# Substitutions in a minibinder against a DinB-like protein

The binder covered a surface made of two parts of its target, a DinB-like domain-containing protein from Actinomycetes: a proline-rich stretch near the N-terminus, and a helix bearing valines among charged residues. Every structure and outcome described here was computed, and none was measured.

Target sequence: MDAMPPPPAEHDTTDWTFVVDDGCAECGYTPHDPVLTSERLQATVPRWASVLERPGVRERPSPAVWSPLEYASHSRDLVRVLGERVTMMLAQQQGAPFADYDGEVEAVRQEFWAGDPQTVAGEIAAETQRTVDVLGGVRGDAWERTGLRGDGQPFTVAQLSRYLLHDIEHHLHDVDG

The starting design was a 72-residue minibinder: SEEEGREGLYYLIKMIEDYEAQPYNPSLAELIELYAKKIEKFMSPELKKEYEKAKKGFEKVKKEKEEEAAKQ

Computed backbone of the complex, before any changes:
Amino acid sequence: MDAMPPPPAEHDTTDWTFVVDDGCAECGYTPHDPVLTSERLQATVPRWASVLERPGVRERPSPAVWSPLEYASHSRDLVRVLGERVTMMLAQQQGAPFADYDGEVEAVRQEFWAGDPQTVAGEIAAETQRTVDVLGGVRGDAWERTGLRGDGQPFTVAQLSRYLLHDIEHHLHDVDG
Amino acid sequence: SEEEGREGLYYLIKMIEDYEAQPYNPSLAELIELYAKKIEKFMSPELKKEYEKAKKGFEKVKKEKEEEAAKQ
């Protein structure tokens, strides 16, 4: 039960904002019509569930690279973050800053390595449904409402949907999910 | 185990060294604090002295970097 915490994973310093317009050659993502975000998020749920049933789901390929369980836990957080940010962008003055999210800090704070795979699969499903419900409220010009990431990078709701969906799908690519 | 505790301490010290070697990085400082807290219960009496020394050194450097950053 009390396993020694693994080291924090190697930090990815790439600014992935470019994928919003250019897509990602590494995982094959191409910018999608944001109205498709809900169905694409929903499609990831059974993929994570399948990944989370694997033997060795807690095993890191190397000390610097997350395990499938850690990637899934991060993806659960990303889906939640998308829903929370869209909720804020729909409700608040345009250009308001997002609450910060740092995946490496949260991995240690929440102890991603020690999570229960079945619990994480359920959390992904629940957070996905919650975020899909939020996205169901985005219509017309609401897709163009804005917020700011902590470094000042602006996003519309449409751009943020592309940005975070890519991140989740890229992580499925990383674990062959 | 003693080996696991020693490994955790090694990683903590490496993170502190990285923090010392670069400009003010509050995210890395937060990560160091969290990791140190998570490994504390794995520190045997033999490792505890080195662990506390590492934490004390980190806190000193962190305070210095924060004070410098506040001056802009």
């Amino acid at each position: 039960m009390d396993a020694m915490p693994p080291p924090p994973a190697e930090h990815d310093t790439t600014d992935w904002t470019f994928v919003v317009d250019d897509g990602c050659a590494e995982c094959g993502y191409t910018p999608h019509d944001p109205v498709l975000t809900s169905e694409r998020l929903q499609a990831t749920v059974p993929r994570w569930a399948s990944v989370l049933e694997r033997p060795g789901v807690r095993e890191r390929p190397s000390p610097a690279v997350w395990s499938p369980l850690e990637y899934a836990s991060h993806s659960r957080d990303l889906v939640r973050v998308l829903g929370e940010r869209v909720t804020m962008m729909l409700a608040q003055q345009q250009g308001a800053p997002f609450a910060d999210y740092d995946g490496e800090v949260e991995a240690v704070r929440q102890e991603f390595w020690a999570g229960d795979p079945q619990t994480v699969a359920g959390e992904i499903a629940a957070e996905t449904q919650r975020t899909v419900d939020v996205l169901g409220g985005v219509r017309g010009d609401a897709w163009e409402r804005t917020g700011l990431r902590g470094d000042g990078q602006p996003f519309t709701v449409a751009q943020l949907s592309r940005y975070l969906l890519h991140d989740i799908e890229h992580h499925l690519h990383d674990v062959d999910g | 185990s003693e080996e696991e505790g020693r490994e955790g301490l090694y990683y903590l010290i490496k993170m502190i060294e990285d923090y010392e070697a670069q400009p003010y990085n509050p995210s890395l400082a937060e990560l160091i604090e969290l990791y140190a807290k998570k490994i504390e219960k794995f520190m045997s009496p033999e490792l505890k002295k080195e662990y506390e020394k590492a934490k004390k050194g980190f806190e000193k450097v962190k305070k210095e970097k924060e004070e410098e950053a506040a001056k802009q």

Its first helix touched the target's Met4, Pro7 and Pro8. Its second supplied most of the contacts, including salt bridges from Glu30, Lys38 and Lys41 to the target's Arg109, Glu111 and Asp2, respectively. All substitutions were in the binder, and each mutant was built on, and compared with, the best design so far.

## Glycine 8 to alanine, tyrosine 11 to leucine, glutamate 30 to glutamine, leucine 34 to threonine

The predicted effect was neutral, and the starting design was retained. Ala8 rested against the target's Met4, Leu11 still met its Pro7, and Thr34 touched its Val108 and Arg109. Gln30 gave up the salt bridge to that arginine, suggesting that the bridge was dispensable or that gains elsewhere offset its loss.

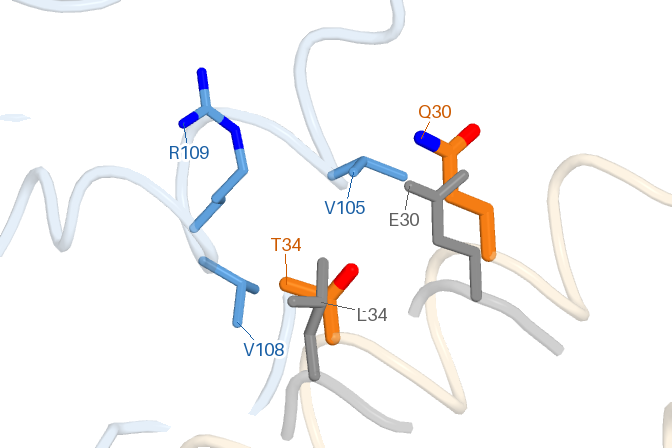
Leucine 34 to threonine and glutamate 30 to glutamine beside Val105, Val108 and Arg109, with old side chains gray, new ones orange and target residues blue. The close-ups each come from a single predicted structure, whose polar contacts are dashed; the text goes by what most predictions agree on, which may be fewer bonds.

## Glutamate 4 to phenylalanine, leucine 34 to aspartate

This mutant came out far behind in the prediction, with no reliable placement on the target. Glu4 had lain against the target's Met4, and Leu34 against its Arg109. Aspartate might have paired with arginine, but it offers little nonpolar surface and is poor at forming helices. Either substitution could have been responsible.

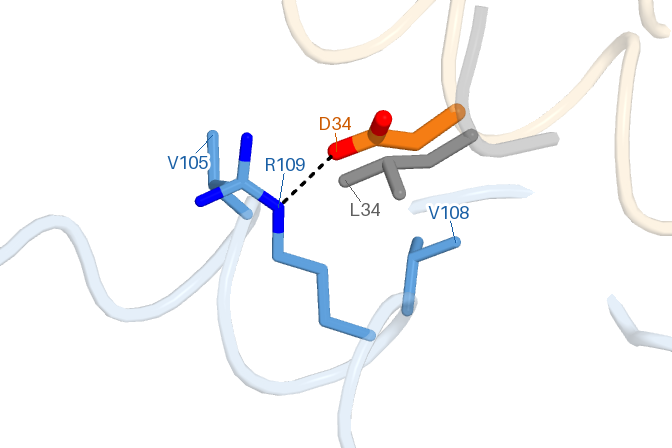
Leucine 34 to aspartate, with the target's Val105, Val108 and Arg109.

## Glycine 8 to isoleucine, serine 27 to asparagine

The modelled interface improved, and both substitutions were carried forward. Ile8 packed against the target's Met4, which glycine had only grazed. Ser27 had scarcely reached the target's Asp102, whereas the longer Asn27 donated a hydrogen bond to it. Added contact at either site plausibly helped.

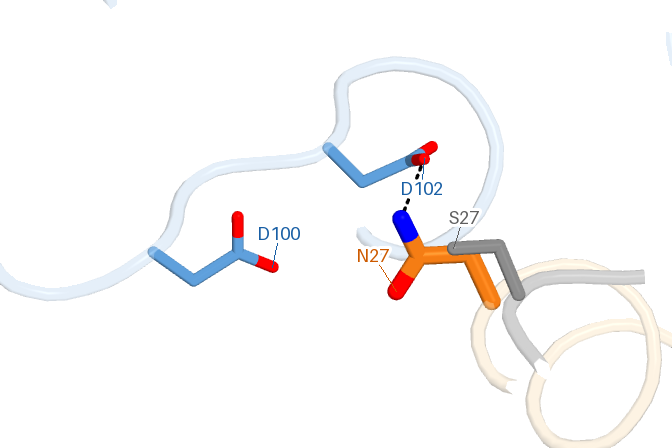
Serine 27 to asparagine, near the target's Asp100 and Asp102.

## Lysine 38 to valine, isoleucine 39 to methionine

These substitutions were predicted to impair binding greatly. Lys38 had laid its hydrocarbon stem along the target's Pro5 and Val108 and paired its charge with Glu111. The short, neutral Val38 touched the target's Pro5 and Trp113 but could form no salt bridge, a likely cost. Met39 also lost isoleucine's contact with that proline.

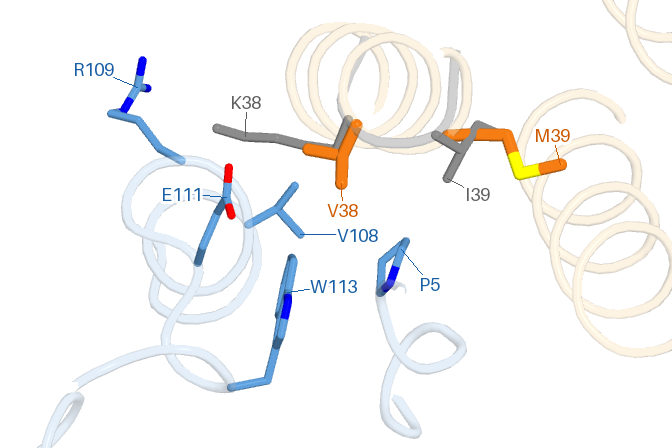
Lysine 38 to valine and isoleucine 39 to methionine, with the target's Pro5, Val108, Glu111 and Trp113.

## Glutamate 4 to serine, methionine 15 to phenylalanine, glutamate 30 to tyrosine, lysine 38 to glutamate

The modelled interaction became much weaker. The binder adopted a different pose, with Phe15 on the target's Met88 and Ala91, Tyr30 hydrogen-bonded to its Glu84, and Glu38 bonded to its Asp100 backbone. Ser4 made no lasting contact. Repulsion between Glu38 and the target's Glu111 may have disfavored the original pose.

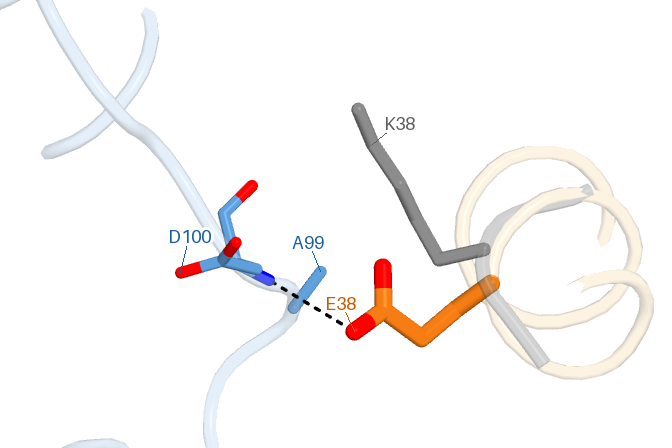
Lysine 38 to glutamate near the target's Ala99 and Asp100, with the old binder superimposed on the new pose.

## Tyrosine 11 to phenylalanine, asparagine 27 to serine

The predicted effect was negative. Phe11 met the target's Pro7 just as tyrosine had, but Ser27 lost the hydrogen bond to the target's Asp102. That loss was the likelier cause, although removal of the tyrosine hydroxyl could not be excluded.

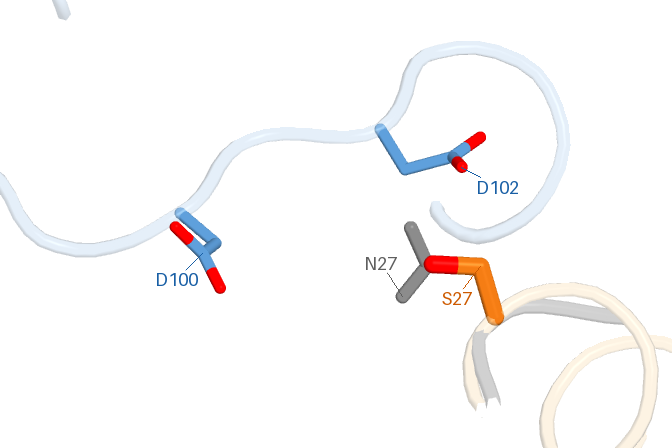
Asparagine 27 to serine, beside the target's Asp100 and Asp102.

## Leucine 31 to glutamine, phenylalanine 42 to serine

The modelled interface deteriorated sharply. Leu31 had sat among the target's Pro8, Glu104, Val105 and Val108, of which the polar Gln31 retained only Glu104. Phe42 had covered the target's Asp2, Met4 and Pro5, while Ser42 held none of them. The mutant thus appeared to have lost two hydrophobic anchors at once.

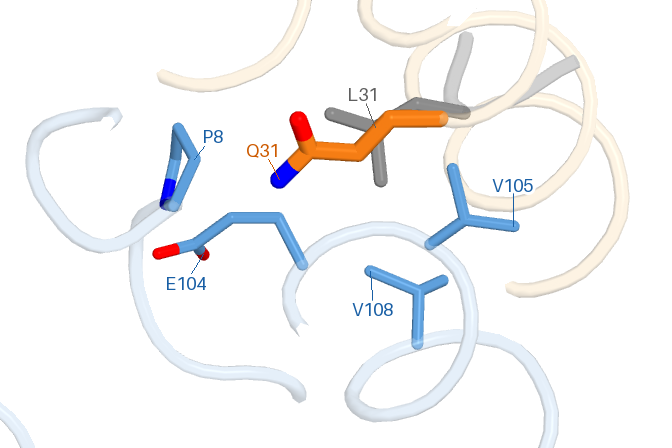
Leucine 31 to glutamine, among the target's Pro8, Glu104, Val105 and Val108.

## Lysine 38 to arginine, lysine 41 to arginine

This mutant came out about level in the prediction and was not adopted. The arginines preserved the salt bridges to the target's Glu111 and Asp2. Arg38 added hydrogen bonds to the target backbone at Val108 and Arg109, without evident benefit. Either long, positive side chain seemed adequate.

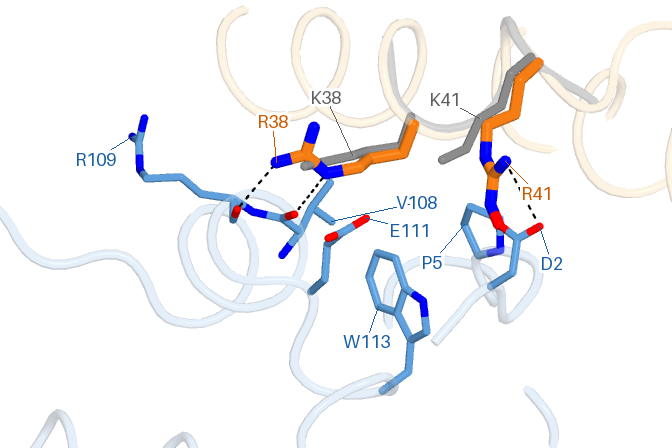
Lysines 38 and 41 to arginine, with the target's Asp2, Val108, Arg109 and Glu111.

## Glycine 5 to alanine, methionine 15 to alanine, tyrosine 35 to histidine, isoleucine 39 to valine

The modelled interaction grew stronger, making this the best design so far. His35 kept one of tyrosine's two backbone hydrogen bonds, to the target's Pro6, and packed against its Pro7, Pro8 and Val108. Val39 still met the target's Pro5, and Ala5 brushed its Met4. Ala15 lost contact with the target's Pro8, but Tyr11 gained it, while Ile8 and Glu7 reached the target's Pro7 and Pro63, respectively. Smaller side chains may have let the first helix settle closer, though no single substitution could be credited.

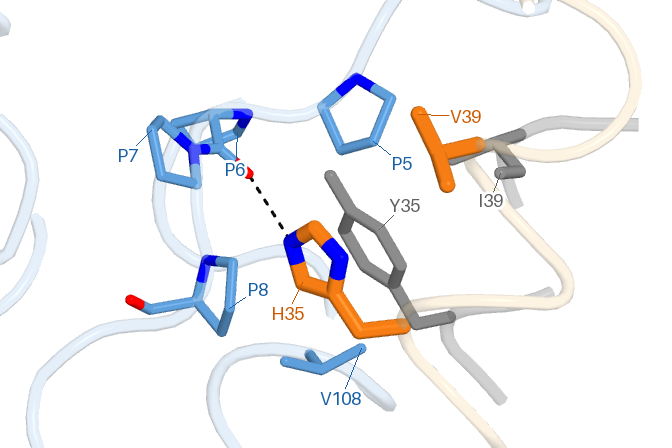
Tyrosine 35 to histidine and isoleucine 39 to valine, against the target's Pro5 to Pro8 and Val108.

## Serine 1 to tyrosine, leucine 28 to methionine, glutamate 30 to lysine, leucine 34 to arginine

The predicted effect was strongly negative, and no dependable pose emerged. Ser1 had grazed the target's Met4, and Leu28 had touched its His11. Glu30 and Leu34 had both contacted the target's Arg109, so two new positive charges there may have been repelled.

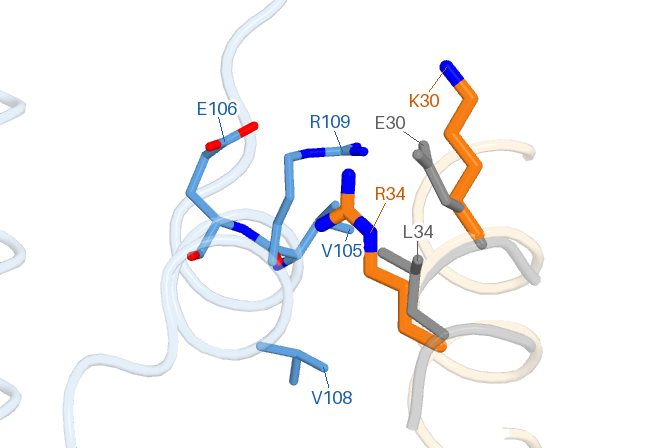
Leucine 34 to arginine and glutamate 30 to lysine, overlaid on the earlier pose near the target's Val105, Glu106, Val108 and Arg109.

## Tyrosine 19 to phenylalanine, methionine 43 to leucine

This pair was predicted to improve binding and was carried forward. Neither position contacted the target consistently, before or after, and the binder's Leu12 lost a contact with the target's Pro8. The contacts did not explain the gain, which may have arisen within the binder's own fold.

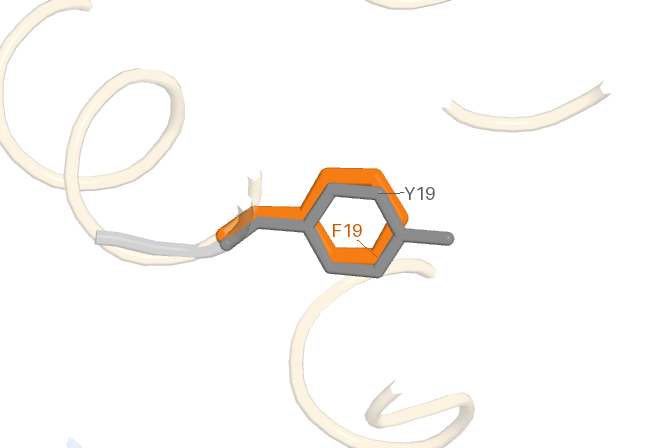
Tyrosine 19 to phenylalanine, with no target residue close enough to be drawn.

## Glutamate 7 to glutamine, isoleucine 8 to leucine, asparagine 27 to histidine, glutamate 30 to arginine

The mutant fell far behind in the prediction and could not be placed with confidence. Glu7 had touched the target's Pro63, Ile8 its Met4 and Pro7, and Asn27 had by now formed its hydrogen bond with the target's Asp100. Arg30 replaced a salt-bridge partner of the target's Arg109 with a like charge, one of several possible causes.

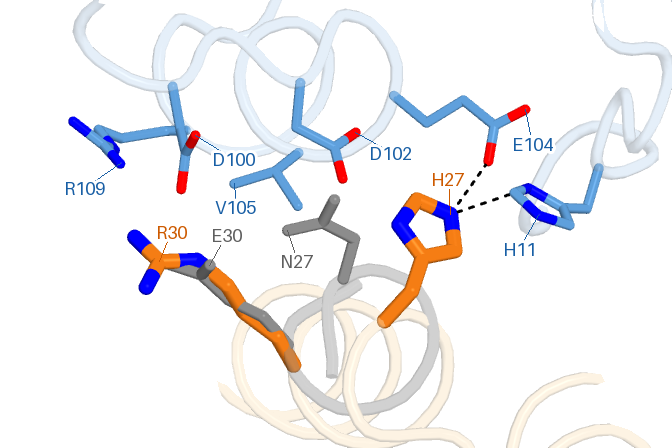
Asparagine 27 to histidine and glutamate 30 to arginine, with the target's Asp100, Asp102, Val105 and Arg109.

## Leucine 31 to alanine, leucine 34 to phenylalanine

The modelled interface deteriorated greatly. Of leucine's partners on the target, His11, Glu104, Val105 and Val108, the small Ala31 kept only Val105. Phe34 spread over both valines as well as the target's Arg109, but this neighboring bulk apparently could not replace the lost packing.

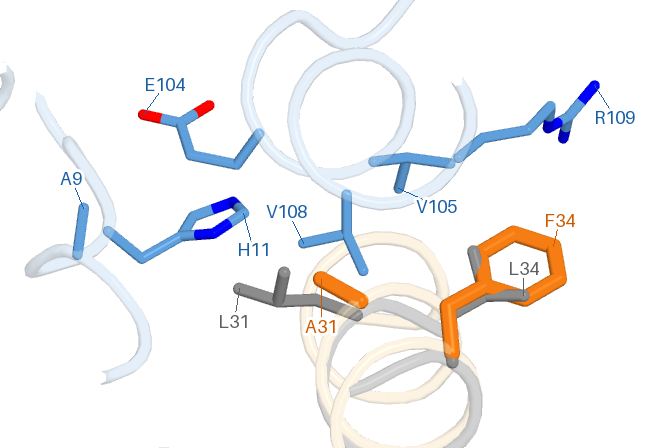
Leucine 31 to alanine and leucine 34 to phenylalanine, with the target's His11, Glu104, Val105, Val108 and Arg109.

## Asparagine 27 to serine, alanine 29 to serine, histidine 35 to tyrosine, alanine 36 to leucine

These substitutions were predicted to impair binding severely. Ser27 lost the hydrogen bond to the target's Asp100, while positions 29 and 36 remained out of contact. Tyr35 added packing against the target's Pro5 and a bond to its Pro7 backbone, but Ala5, Leu31 and Lys38 each lost a contact. The larger ring may have shifted the binder, although the other substitutions clouded this reading.

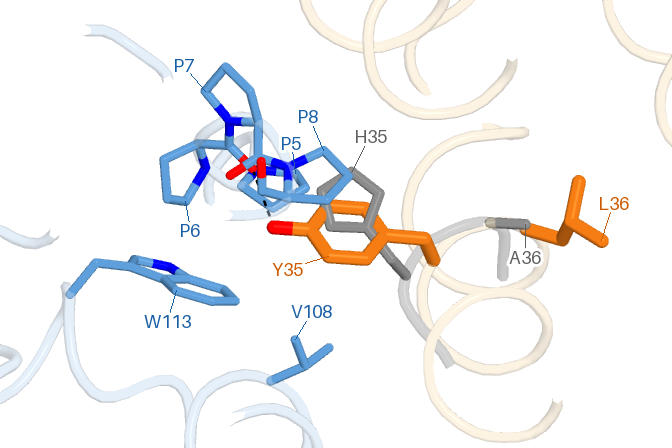
Histidine 35 to tyrosine and alanine 36 to leucine, with the target's Pro5 to Pro8, Val108 and Trp113.

## Tyrosine 11 to alanine, leucine 34 to methionine

The modelled interaction weakened considerably. Tyr11 had spanned the target's Pro7, Pro8, Pro63 and Ala64, whereas Ala11 reached only Pro7. Aromatic rings pack well against proline, so this loss was probably costly. Met34 gained the target's Val105 and Val108, but Leu31 and His35 both lost the latter.

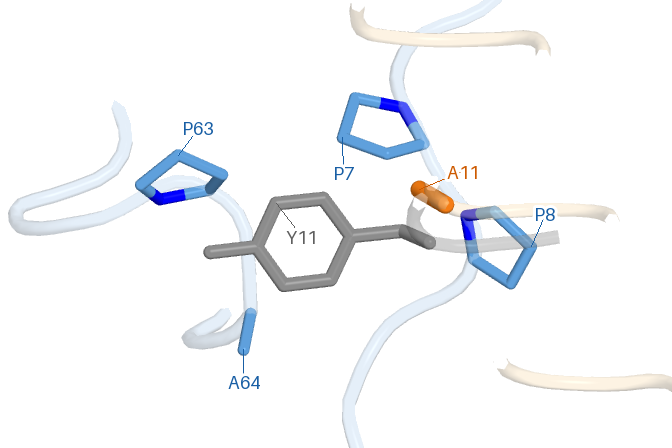
Tyrosine 11 to alanine, facing the target's Pro7, Pro8, Pro63 and Ala64.

## Asparagine 25 to proline, leucine 31 to valine

The predicted effect was heavily negative. Val31 retained the target's Glu104 and Val105 but fell short of its His11 and Val108, suggesting that the site needed leucine's length as well as its hydrophobicity. Pro25 gave up only glancing contacts with the target's His11 and Thr13, though it might also have altered the binder's loop.

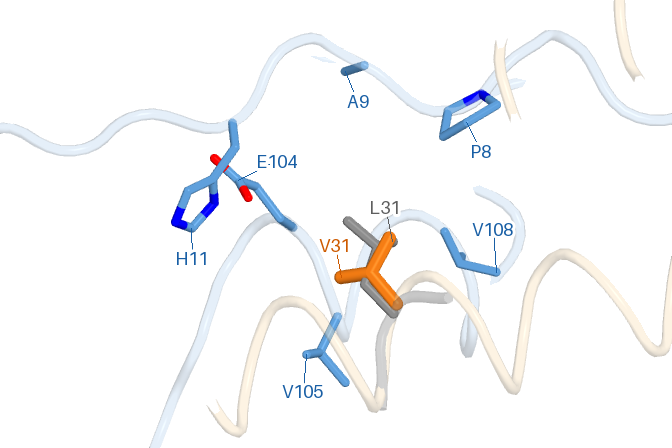
Leucine 31 to valine, among the target's His11, Glu104, Val105 and Val108.

## Tyrosine 11 to lysine, asparagine 27 to glutamate, lysine 38 to methionine, phenylalanine 42 to tyrosine

This mutant came out far behind in the prediction, lacking any trustworthy pose. Lys11 brought charge to a nonpolar patch, Glu27 put an acid beside the target's Asp100 and Asp102, and Met38 could not form a salt bridge with its Glu111. Tyr42 added a hydroxyl to the ring that had covered the target's N-terminal stretch. Their effects could not be separated.

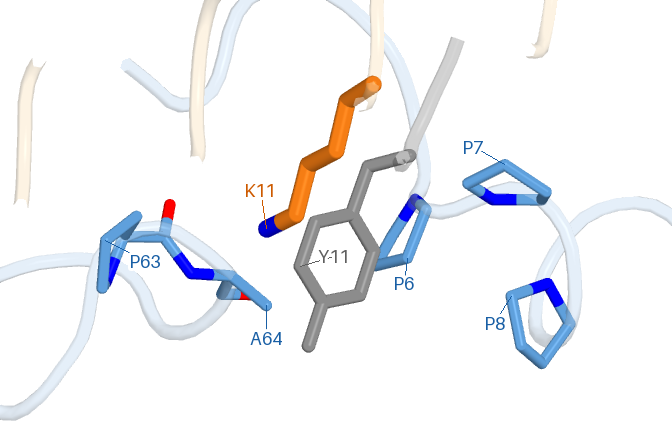
Tyrosine 11 to lysine, with the target's Pro7, Pro8, Pro63 and Ala64.

## Glutamate 30 to arginine, lysine 38 to arginine

The modelled interface deteriorated. Arg30 formed a salt bridge with the target's Asp100 but lay close to the like-charged Arg109, its position's former partner. Arg38 kept the bridge to the target's Glu111 while losing Trp113. Since arginine at 38 had been tolerated earlier, the charge reversal at 30 was the likelier cause.

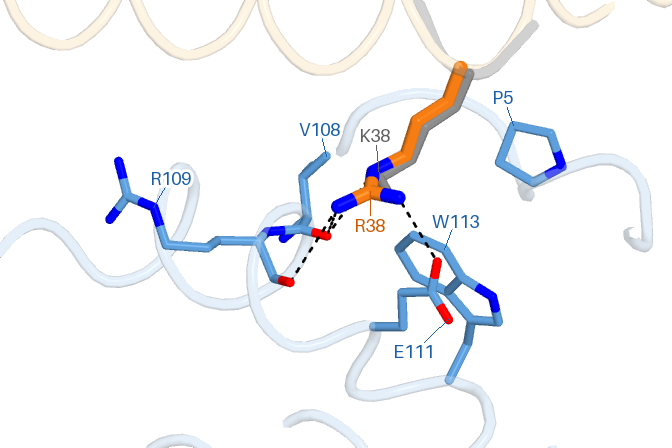
Lysine 38 to arginine, with the target's Val108, Arg109, Glu111 and Trp113.

## The final design

The best design overall was the mutant that introduced Phe19 and Leu43, and it also carried Ala5, Ile8, Ala15, Asn27, His35 and Val39. It came out far ahead of the starting design in the prediction, with a confidently modelled interface.

Final sequence: SEEEAREILYYLIKAIEDFEAQPYNPNLAELIELHAKKVEKFLSPELKKEYEKAKKGFEKVKKEKEEEAAKQ

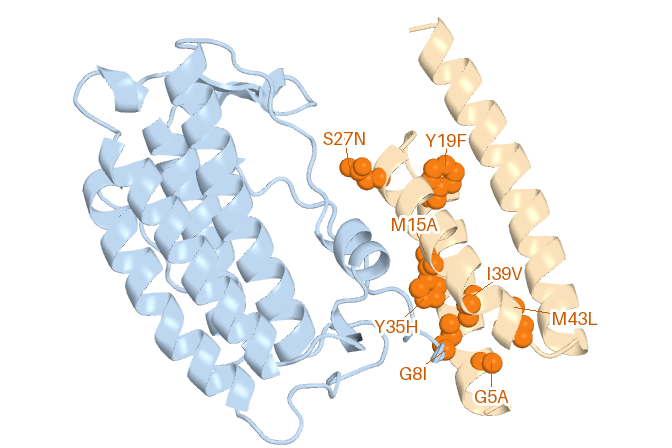
The whole final complex, with the target pale blue, the binder pale orange and side chains that differ from the start as orange spheres.

## What the predictions favored against this target

The predictions favored close, largely nonpolar packing. Leucine at binder position 31 fitted against the target's His11, Glu104, Val105 and Val108, and every mutant replacing it fared much worse. Along the target's N-terminal stretch, the preferred design placed isoleucine at 8 on Met4 and Pro7, a bulky tyrosine at 11 across the prolines, histidine at 35 bonded to the Pro6 backbone, valine at 39 on Pro5, and phenylalanine at 42 over Asp2 to Pro5.

Around this core, the predictions favored asparagine at 27 as a hydrogen-bond donor to the target's Asp100 or Asp102, and long, positive side chains at 38 and 41 facing its Glu111 and Asp2. Near the target's Arg109, glutamate or glutamine was accommodated at 30, and leucine or threonine at 34.

Disfavored mutants included those with positive charge at 30, either charge at 34, no positive charge at 38, or small side chains at 11, 31 or 42. Extra contacts from a larger residue at 34 or 35 did not rescue losses elsewhere. Because substitutions were always made in combination, each of these preferences remained an inference.